Shaping a small binder against a flavin reductase

A tyrosine on one strand of the flavin reductase from Alcaligenaceae marked this site, lying among hydrophobic side chains and a scattering of arginines. The binder set against it was a 90-residue minibinder. Every structure here was predicted, and every effect on binding came from a model's assessment of the interface, with nothing measured.

The target sequence: MLSSEEFKRCIGSFPTGVAVVTATAADGTPVGVTVSSLTSVSLTPPLILFCLDKHALSRQAFSGSRQFRVHVLAREQAGMAVRFAKRGVAKFAQPAAPQAGLEPPHLPDTHASMLCDTACEYDAGDHVILVGRVVAVESGGDADPLVYYRGRFGRFSGDAPASHA

The starting binder: GDEEDEFFFFDDDSDEQMLFLLKSLLEFVLKDIKNPKDVIEILEEAVEILEDLQEEEAEDDDDKELREEIEESLELVERLREEYEEKLER

In silico complex, binder last:
Amino acid sequence: MLSSEEFKRCIGSFPTGVAVVTATAADGTPVGVTVSSLTSVSLTPPLILFCLDKHALSRQAFSGSRQFRVHVLAREQAGMAVRFAKRGVAKFAQPAAPQAGLEPPHLPDTHASMLCDTACEYDAGDHVILVGRVVAVESGGDADPLVYYRGRFGRFSGDAPASHA
Amino acid sequence: GDEEDEFFFFDDDSDEQMLFLLKSLLEFVLKDIKNPKDVIEILEEAVEILEDLQEEEAEDDDDKELREEIEESLELVERLREEYEEKLER
């Protein structure tokens, strides 16, 4: 029998980026969640997926939403990563009235973002897999992305071939 | 020490996971973020998160060790924030 500790140790050896996924619930409430599970699925059509715990407070908002937005976090946004990993409230400014539109919240200054139409949802143990069709993209500047490896934040530092310039 | 690193899924809702992530955040910021204004901004986010945790844990009387760790973390983050703010004001 595989222990959760053995599994976590093994999967944690796979470095990932960090993303925050947002949606707007049917009642206008904004939601967001930090994930390390962003994965490309298809080029034609352009599809991605992420995984969401069935018991997350935002689960019903994501399952009921026609769209979500994926934000690939920049190195300087590790604080945002932790904030959106926290369960509960206070992830967004509390508006007196939620915006009536159902577009997913757009978090500024991220490394990249993708607006997605929700395509399908699959049951996968204690998570669901949410697949989105990418309908719009935004690229940030040249800032480094945030990296997550073995439970620690890091940054990408590519090999620097500047000696050839 | 010689403790092995722990991996947590970001959507694990435990307060223990949140404190681990906050420690990882502080280590990363102090080591890798050079701009003092960026450091202050991230420390302010850490304060907000710790204050939310403190408020939530005030409703749960059974976890004294967790409450003490939250208080110690908040005190540390506030001292670091004040230190960086003083450097900017000079």
């Amino acid at each position: 029998m595989l222990s959760s500790e053995e599994f976590k140790r093994c999967i944690g050896s796979f470095p990932t980026g960090v993303a925050v996924v947002t949606a707007t619930a049917a009642d206008g409430t904004p939601v967001g969640v930090t994930v390390s599970s962003l994965t490309s699925v298809s080029l034609t059509p352009p599809l991605i997926l992420f995984c969401l715990d069935k018991h997350a407070l935002s689960r019903q908002a994501f399952s009921g939403s026609r769209q979500f937005r994926v934000h690939v976090l920049a190195r300087e946004q590790a604080g945002m990563a932790v904030r959106f990993a926290k369960r509960g409230v206070a992830k967004f400014a509390q508006p007196a009235a939620p915006q009536a539109g159902l577009e997913p919240p757009h978090l500024p200054d991220t490394h990249a973002s993708m607006l997605c139409d929700t395509a399908c949802e699959y049951d996968a143990g204690d998570h669901v897999i949410l697949v989105g069709r990418v309908v719009a993209v935004e690229s940030g500047g040249d800032a480094d992305p945030l990296v997550y490896y073995r439970g620690r934040f890091g940054r990408f530092s590519g090999d620097a071939p500047a000696s050839h310039a | 020490g010689d403790e092995e690193d722990e991996f947590f899924f970001f959507d694990d809702d435990s307060d223990e996971q949140m404190l681990f992530l906050l420690k990882s955040l502080l280590e990363f910021v102090l080591k890798d973020i050079k701009n003092p204004k960026d450091v202050i901004e991230i420390l302010e986010e850490a304060v907000e998160i710790l204050e939310d945790l403190q408020e939530e844990e005030a409703e749960d009387d059974d976890d004294k060790e967790l409450r003490e760790e939250i208080e110690e973390s908040l005190e540390l983050v506030e001292r670091l924030r004040e230190e960086y703010e003083e450097k900017l004001e000079r």

That tyrosine, the target's Y148, met the binder's N-terminal loop. The binder's first helix lay across the target's V82 and F153, and its second ran past the target's R83 and K86. A script chose the edits, always to the binder, and each mutant was built on the running best and compared with it.

The first mutant carried D11R and L21F, and its predicted affinity fell sharply. The binder's D11 had hydrogen-bonded to the target's H127 and D53 backbone, while L21 had rested on the target's V82. The model could not place the mutant reliably, so neither larger side chain could be singled out.

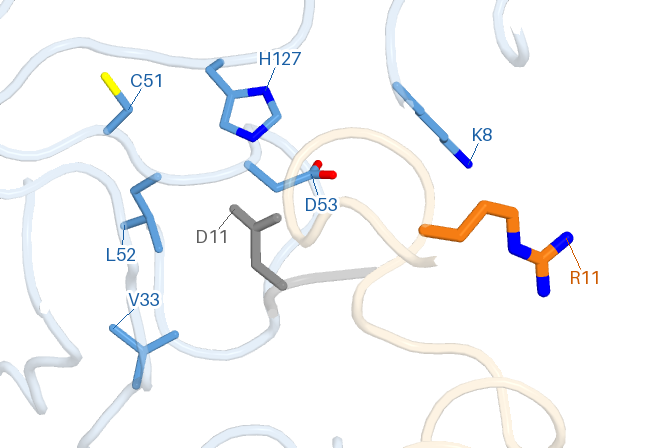
D11R overlaid on the earlier pose near the target's D53 and H127, with the old side chain gray, the new one orange and target residues blue. Here and below, any dashes link polar atoms that lie close in one sampled model; a bond that most other predictions lack is treated as absent in the text.

With F10G and L25F, the complex was expected to be far less stable. The binder's F10 had filled a patch including the target's T34, Y148 and F153, and L25 had lain against the target's A78, G79, V82 and F153. No dependable pose emerged; emptying one spot while crowding the other may have been responsible.

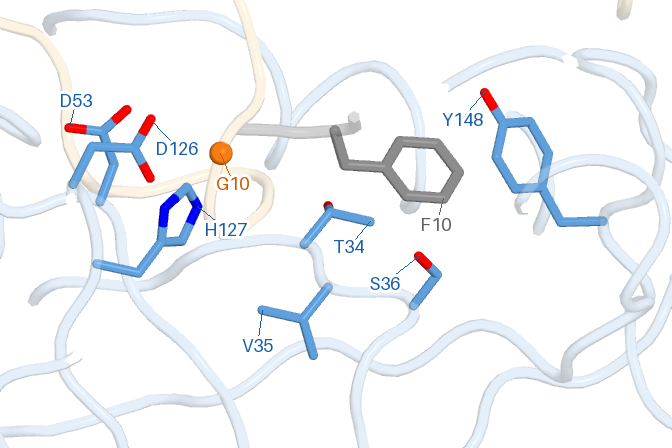
F10G overlaid on the earlier pose near the target's T34, S36 and Y148.

As for D13L, the binder was predicted to bind more tightly. Aspartate had leaned on the target's R87, whereas leucine packed on the target's A85, and both it and the binder's D12 made backbone hydrogen bonds to that alanine. A nonpolar side chain probably helped seat the loop, although the binder's D11 lost its bond to the target's H127. D13L was carried forward.

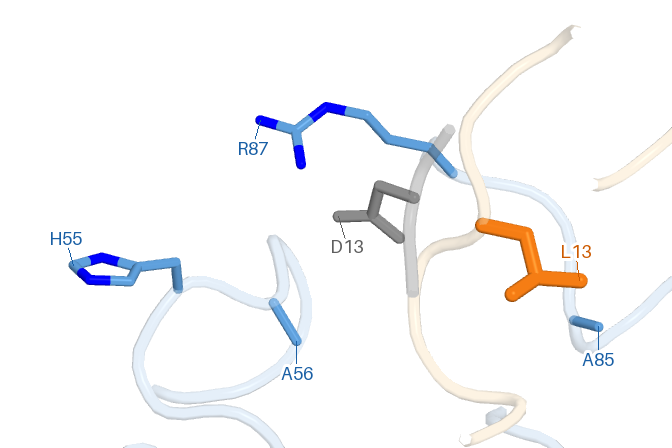
D13L beside the target's A85 and R87.

F7Y, L21Q and I42F together hurt predicted binding badly. Y7 kept the old packing and added a hydrogen bond to the target's S36, Q21 exchanged packing on the target's V82 for a hydrogen bond to Y148, and F42 reached the target's A78, G79 and V82. Meanwhile the binder's D12 lost its hold on the target's A56, A85 and R87. The new contacts apparently did not repay those losses.

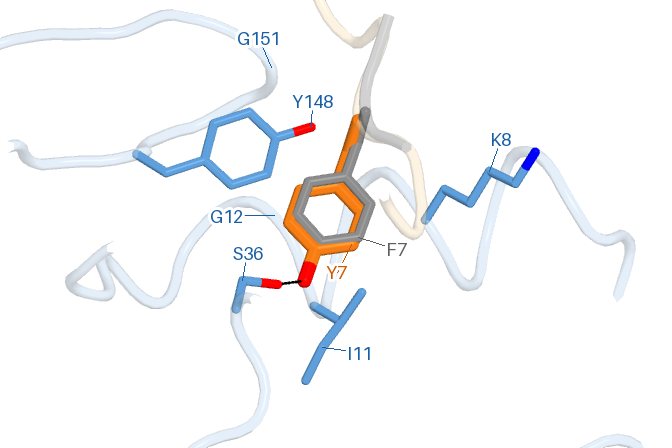
F7Y among the target's K8, I11, G12, S36 and Y148.

The F10S, L21W and L25Q mutant seemed, in the model, to bind far less strongly than the running best. All three original residues had touched the target's F153. Two became polar and one much bulkier, plausibly spoiling that hydrophobic contact, but the pose was too uncertain to tell.

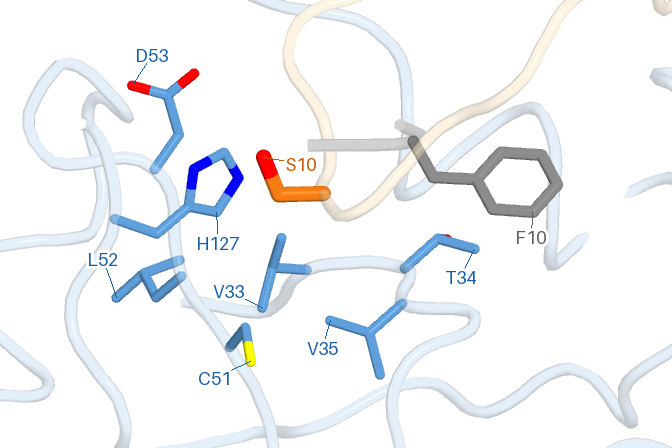
F10S with the target's V33, T34, V35 and H127.

When the binder took D60Y and R67K, its computed affinity held steady. Neither position touched the target consistently, before or after, and the edits were not kept.

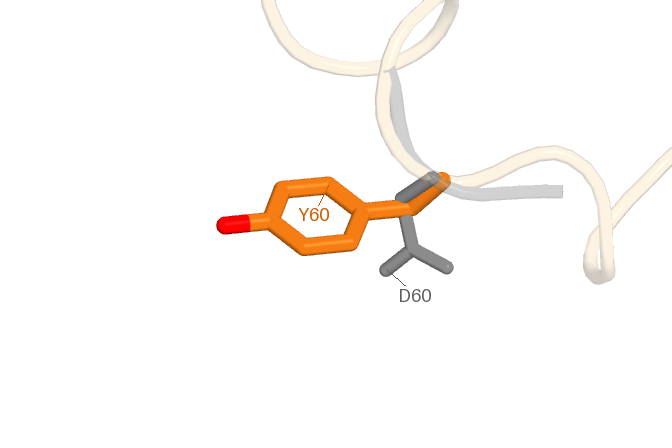
D60Y, with no target residue near enough to draw.

Given F10Y and L25K, the complex was predicted to be much less stable, and no trustworthy pose was found. The edits brought a hydroxyl to the binder position facing the target's Y148 and a charge to the one facing its V82. Burying either without a partner would be costly.

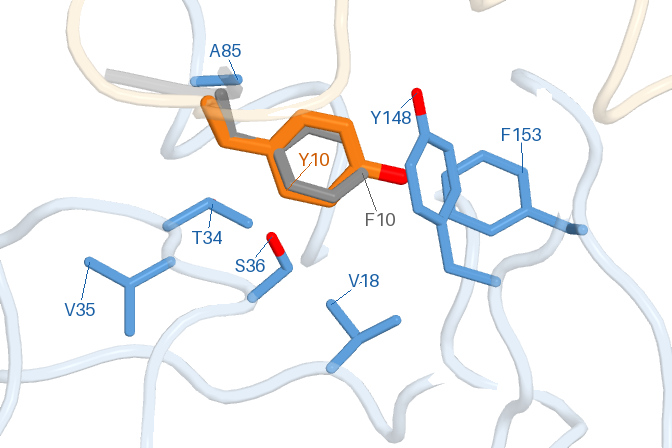
F10Y with the target's T34, Y148 and F153.

For D52R, the model indicated looser binding. The binder's aspartate had only grazed the target's K86 and A90; arginine packed on the target's V89, and the binder's D15 gained a salt bridge to K86. Those gains did not explain the decline, though a positive charge near the target's R83 and K86 might.

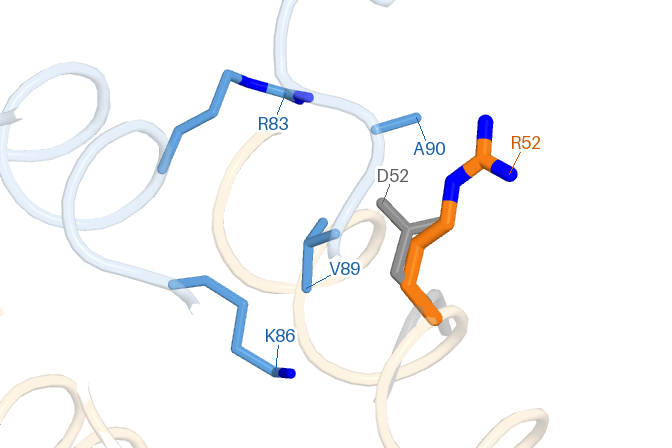
D52R near the target's R83, K86, V89 and A90.

Evaluated together, F10L and D11E helped predicted binding. Leucine covered less of the target than phenylalanine had, keeping T34 and Y148. Glutamate retained the bond to the target's D53 backbone, packed on its V33 and restored the hydrogen bond to its H127. The longer reach may have suited this spot, but the credit belonged to the pair, and both were kept.

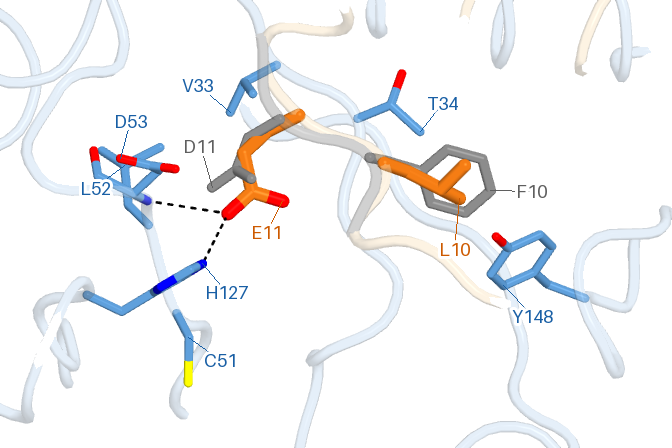
F10L and D11E with the target's V33, T34, D53, H127 and Y148.

The D5R, F9I and M18D mutant appeared to bind much more weakly in the prediction, with no reliable placement. The binder's D5 had paired with the target's R152, F9 had packed on its H127, and M18 on its V82, A85 and K86. Reversing the first charge or putting a carboxylate on that largely nonpolar patch could each have done harm.

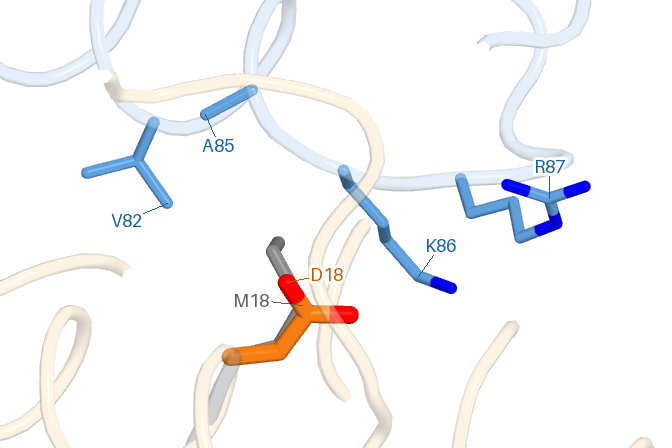
M18D near the target's V82, A85 and K86.

On adding F7Y and E11K, predicted affinity fell. Y7 kept its packing and also touched the target's R150. K11 gave up hydrogen bonds to the target's H127 and D53 backbone for one to its C51 backbone, and the binder's D12 stopped packing on the target's R87. Lysine may have fitted this polar niche less well, though F7Y could have contributed.

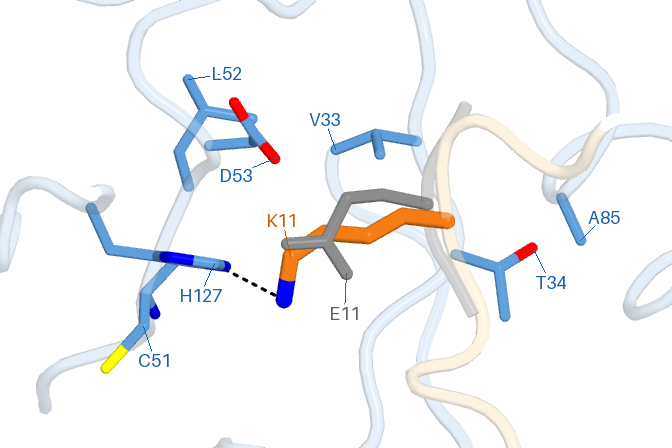
E11K among the target's V33, C51, L52, D53 and H127.

With F8L and L10A, the modelled complex was far less stable. The backbone of binder residue 8 switched its hydrogen bond from the target's Y148 to S36, and L8 took over packing on T34 and Y148, while A10 scarcely reached the target. The loop seemed to have shifted to fill the vacated space.

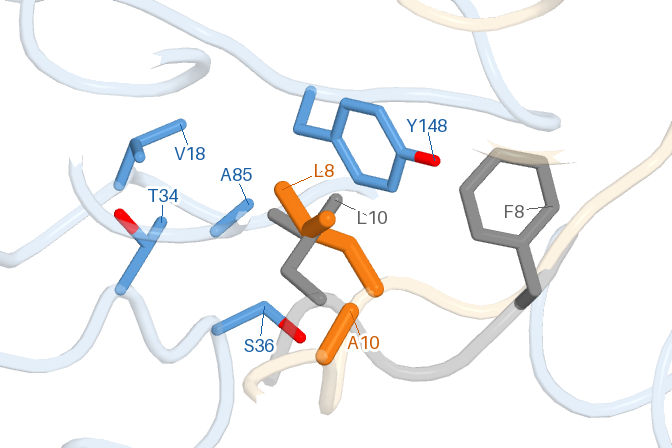
F8L and L10A near the target's T34, S36 and Y148, with the old binder overlaid on the new pose.

In the case of E11R and F28L, predicted binding was much looser. R11 formed a salt bridge with the target's D53 and still bonded to its H127, but lost the D53 backbone bond. L28 no longer reached the target's A78, L146 or F153, and the binder's L25 slipped off G79 and F153. An attractive charge pair apparently could not offset all this.

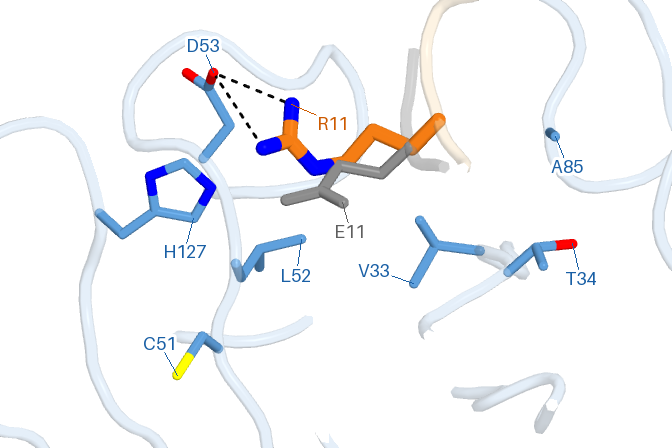
E11R beside the target's D53 and H127.

D5E, E6I and D12L came at a heavy cost to computed binding. E5 lost the salt bridge to the target's R152, and I6 found no lasting contact. L12 packed more widely, on the target's D53, H55, A56 and R87, but could not keep the salt bridge to R87. The lost arginine pairings were a likely cause.

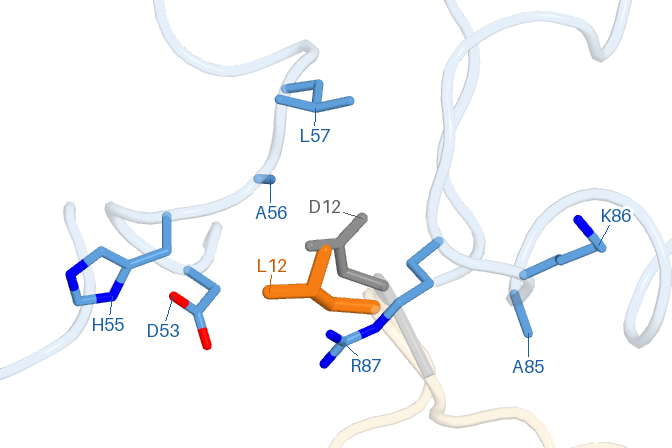
D12L among the target's D53, H55, A56 and R87.

The F9L, L13F and F28M mutant was modelled as binding far less strongly than the running best. L9 still met the target's H127, F13 kept its backbone bonds but stopped packing on the target's A85, and M28 lost only the target's G154. The binder's E11 also packed less well. These modest changes hardly accounted for so large a drop.

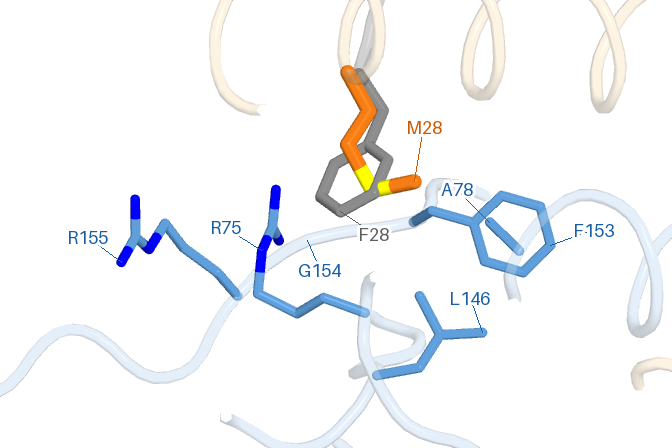
F28M with the target's R75, A78, L146 and F153.

Once the binder carried D5H, L13Y and F28P, its predicted affinity dropped steeply and its position became uncertain. The edits removed the acid facing the target's R152, enlarged the residue on its A85, and replaced the ring on its L146 and F153 with proline, which tends to break helices.

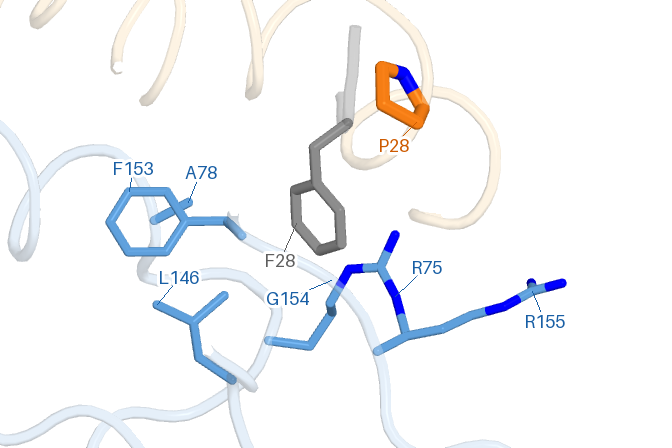
F28P near the target's R75, A78, L146 and F153.

With D12K, the complex was expected to be far less stable. The binder's aspartate had formed a salt bridge with the target's R87, packed on its A56 and bonded through the backbone to its A85. Lysine lost all of these and touched only the target's D53. This single edit suggested that the acid had anchored the loop, consistent with the D12L mutant.

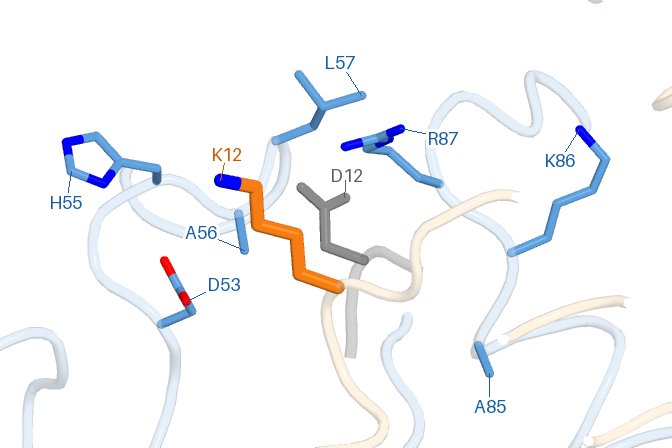
D12K near the target's D53, A56, A85 and R87.

As for D15N, S24N and D52E, the binder was predicted to hold the target more tightly. N15, like the aspartate before it, made no lasting contact. N24 traded serine's bond to the target's F153 backbone for bonds to its G151 backbone and R152. E52 formed a salt bridge with the target's R83, fitting the earlier hint that this face disfavored positive charge. All three were kept, their separate shares unknown.

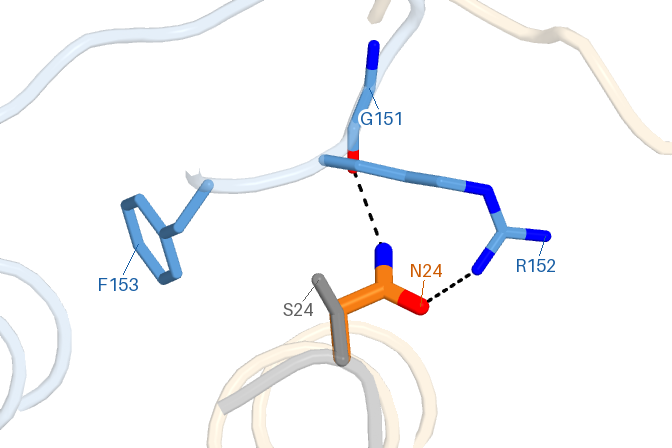
S24N beside the target's G151, R152 and F153.

That mutant was the best overall. It combined F10L, D11E, D13L, D15N, S24N and D52E, and was predicted to bind far better than the start, with a confidently modelled interface.

The final binder: GDEEDEFFFLEDLSNEQMLFLLKNLLEFVLKDIKNPKDVIEILEEAVEILEELQEEEAEDDDDKELREEIEESLELVERLREEYEEKLER

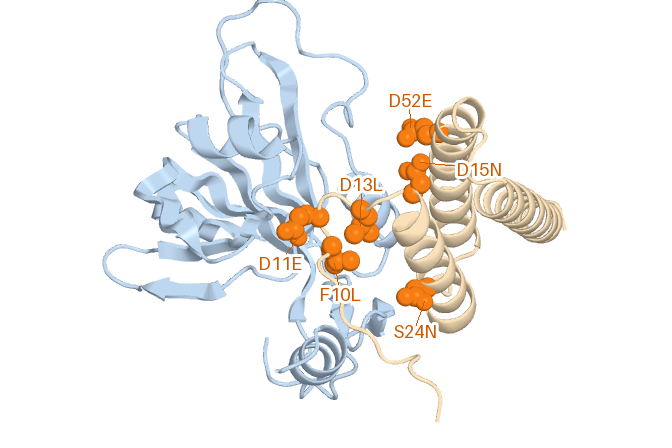
The final complex, target pale blue and binder pale orange, with side chains that differ from the start as orange spheres.

In the binder's loop, the predictions favored F7 and L10 against the target's Y148, glutamate at 11 reaching the target's H127 and D53 backbone, aspartate at 12 for its R87, and leucine at 13 on its A85. On the first helix they favored retaining the hydrophobic M18, L21, L25 and F28 over the surface around the target's V82 and F153, with asparagine at 24 and acids nearby for its R152 and R155. On the second helix they favored acids facing the target's R83 and K86.

The clearest things to avoid were positive charges at binder positions 12 and 52, each tested alone. The predictions also went against mutants with basic residues at 11, very small ones at 10, polar ones at 21 or 25, or any tested replacement for F28, though those edits always came with others.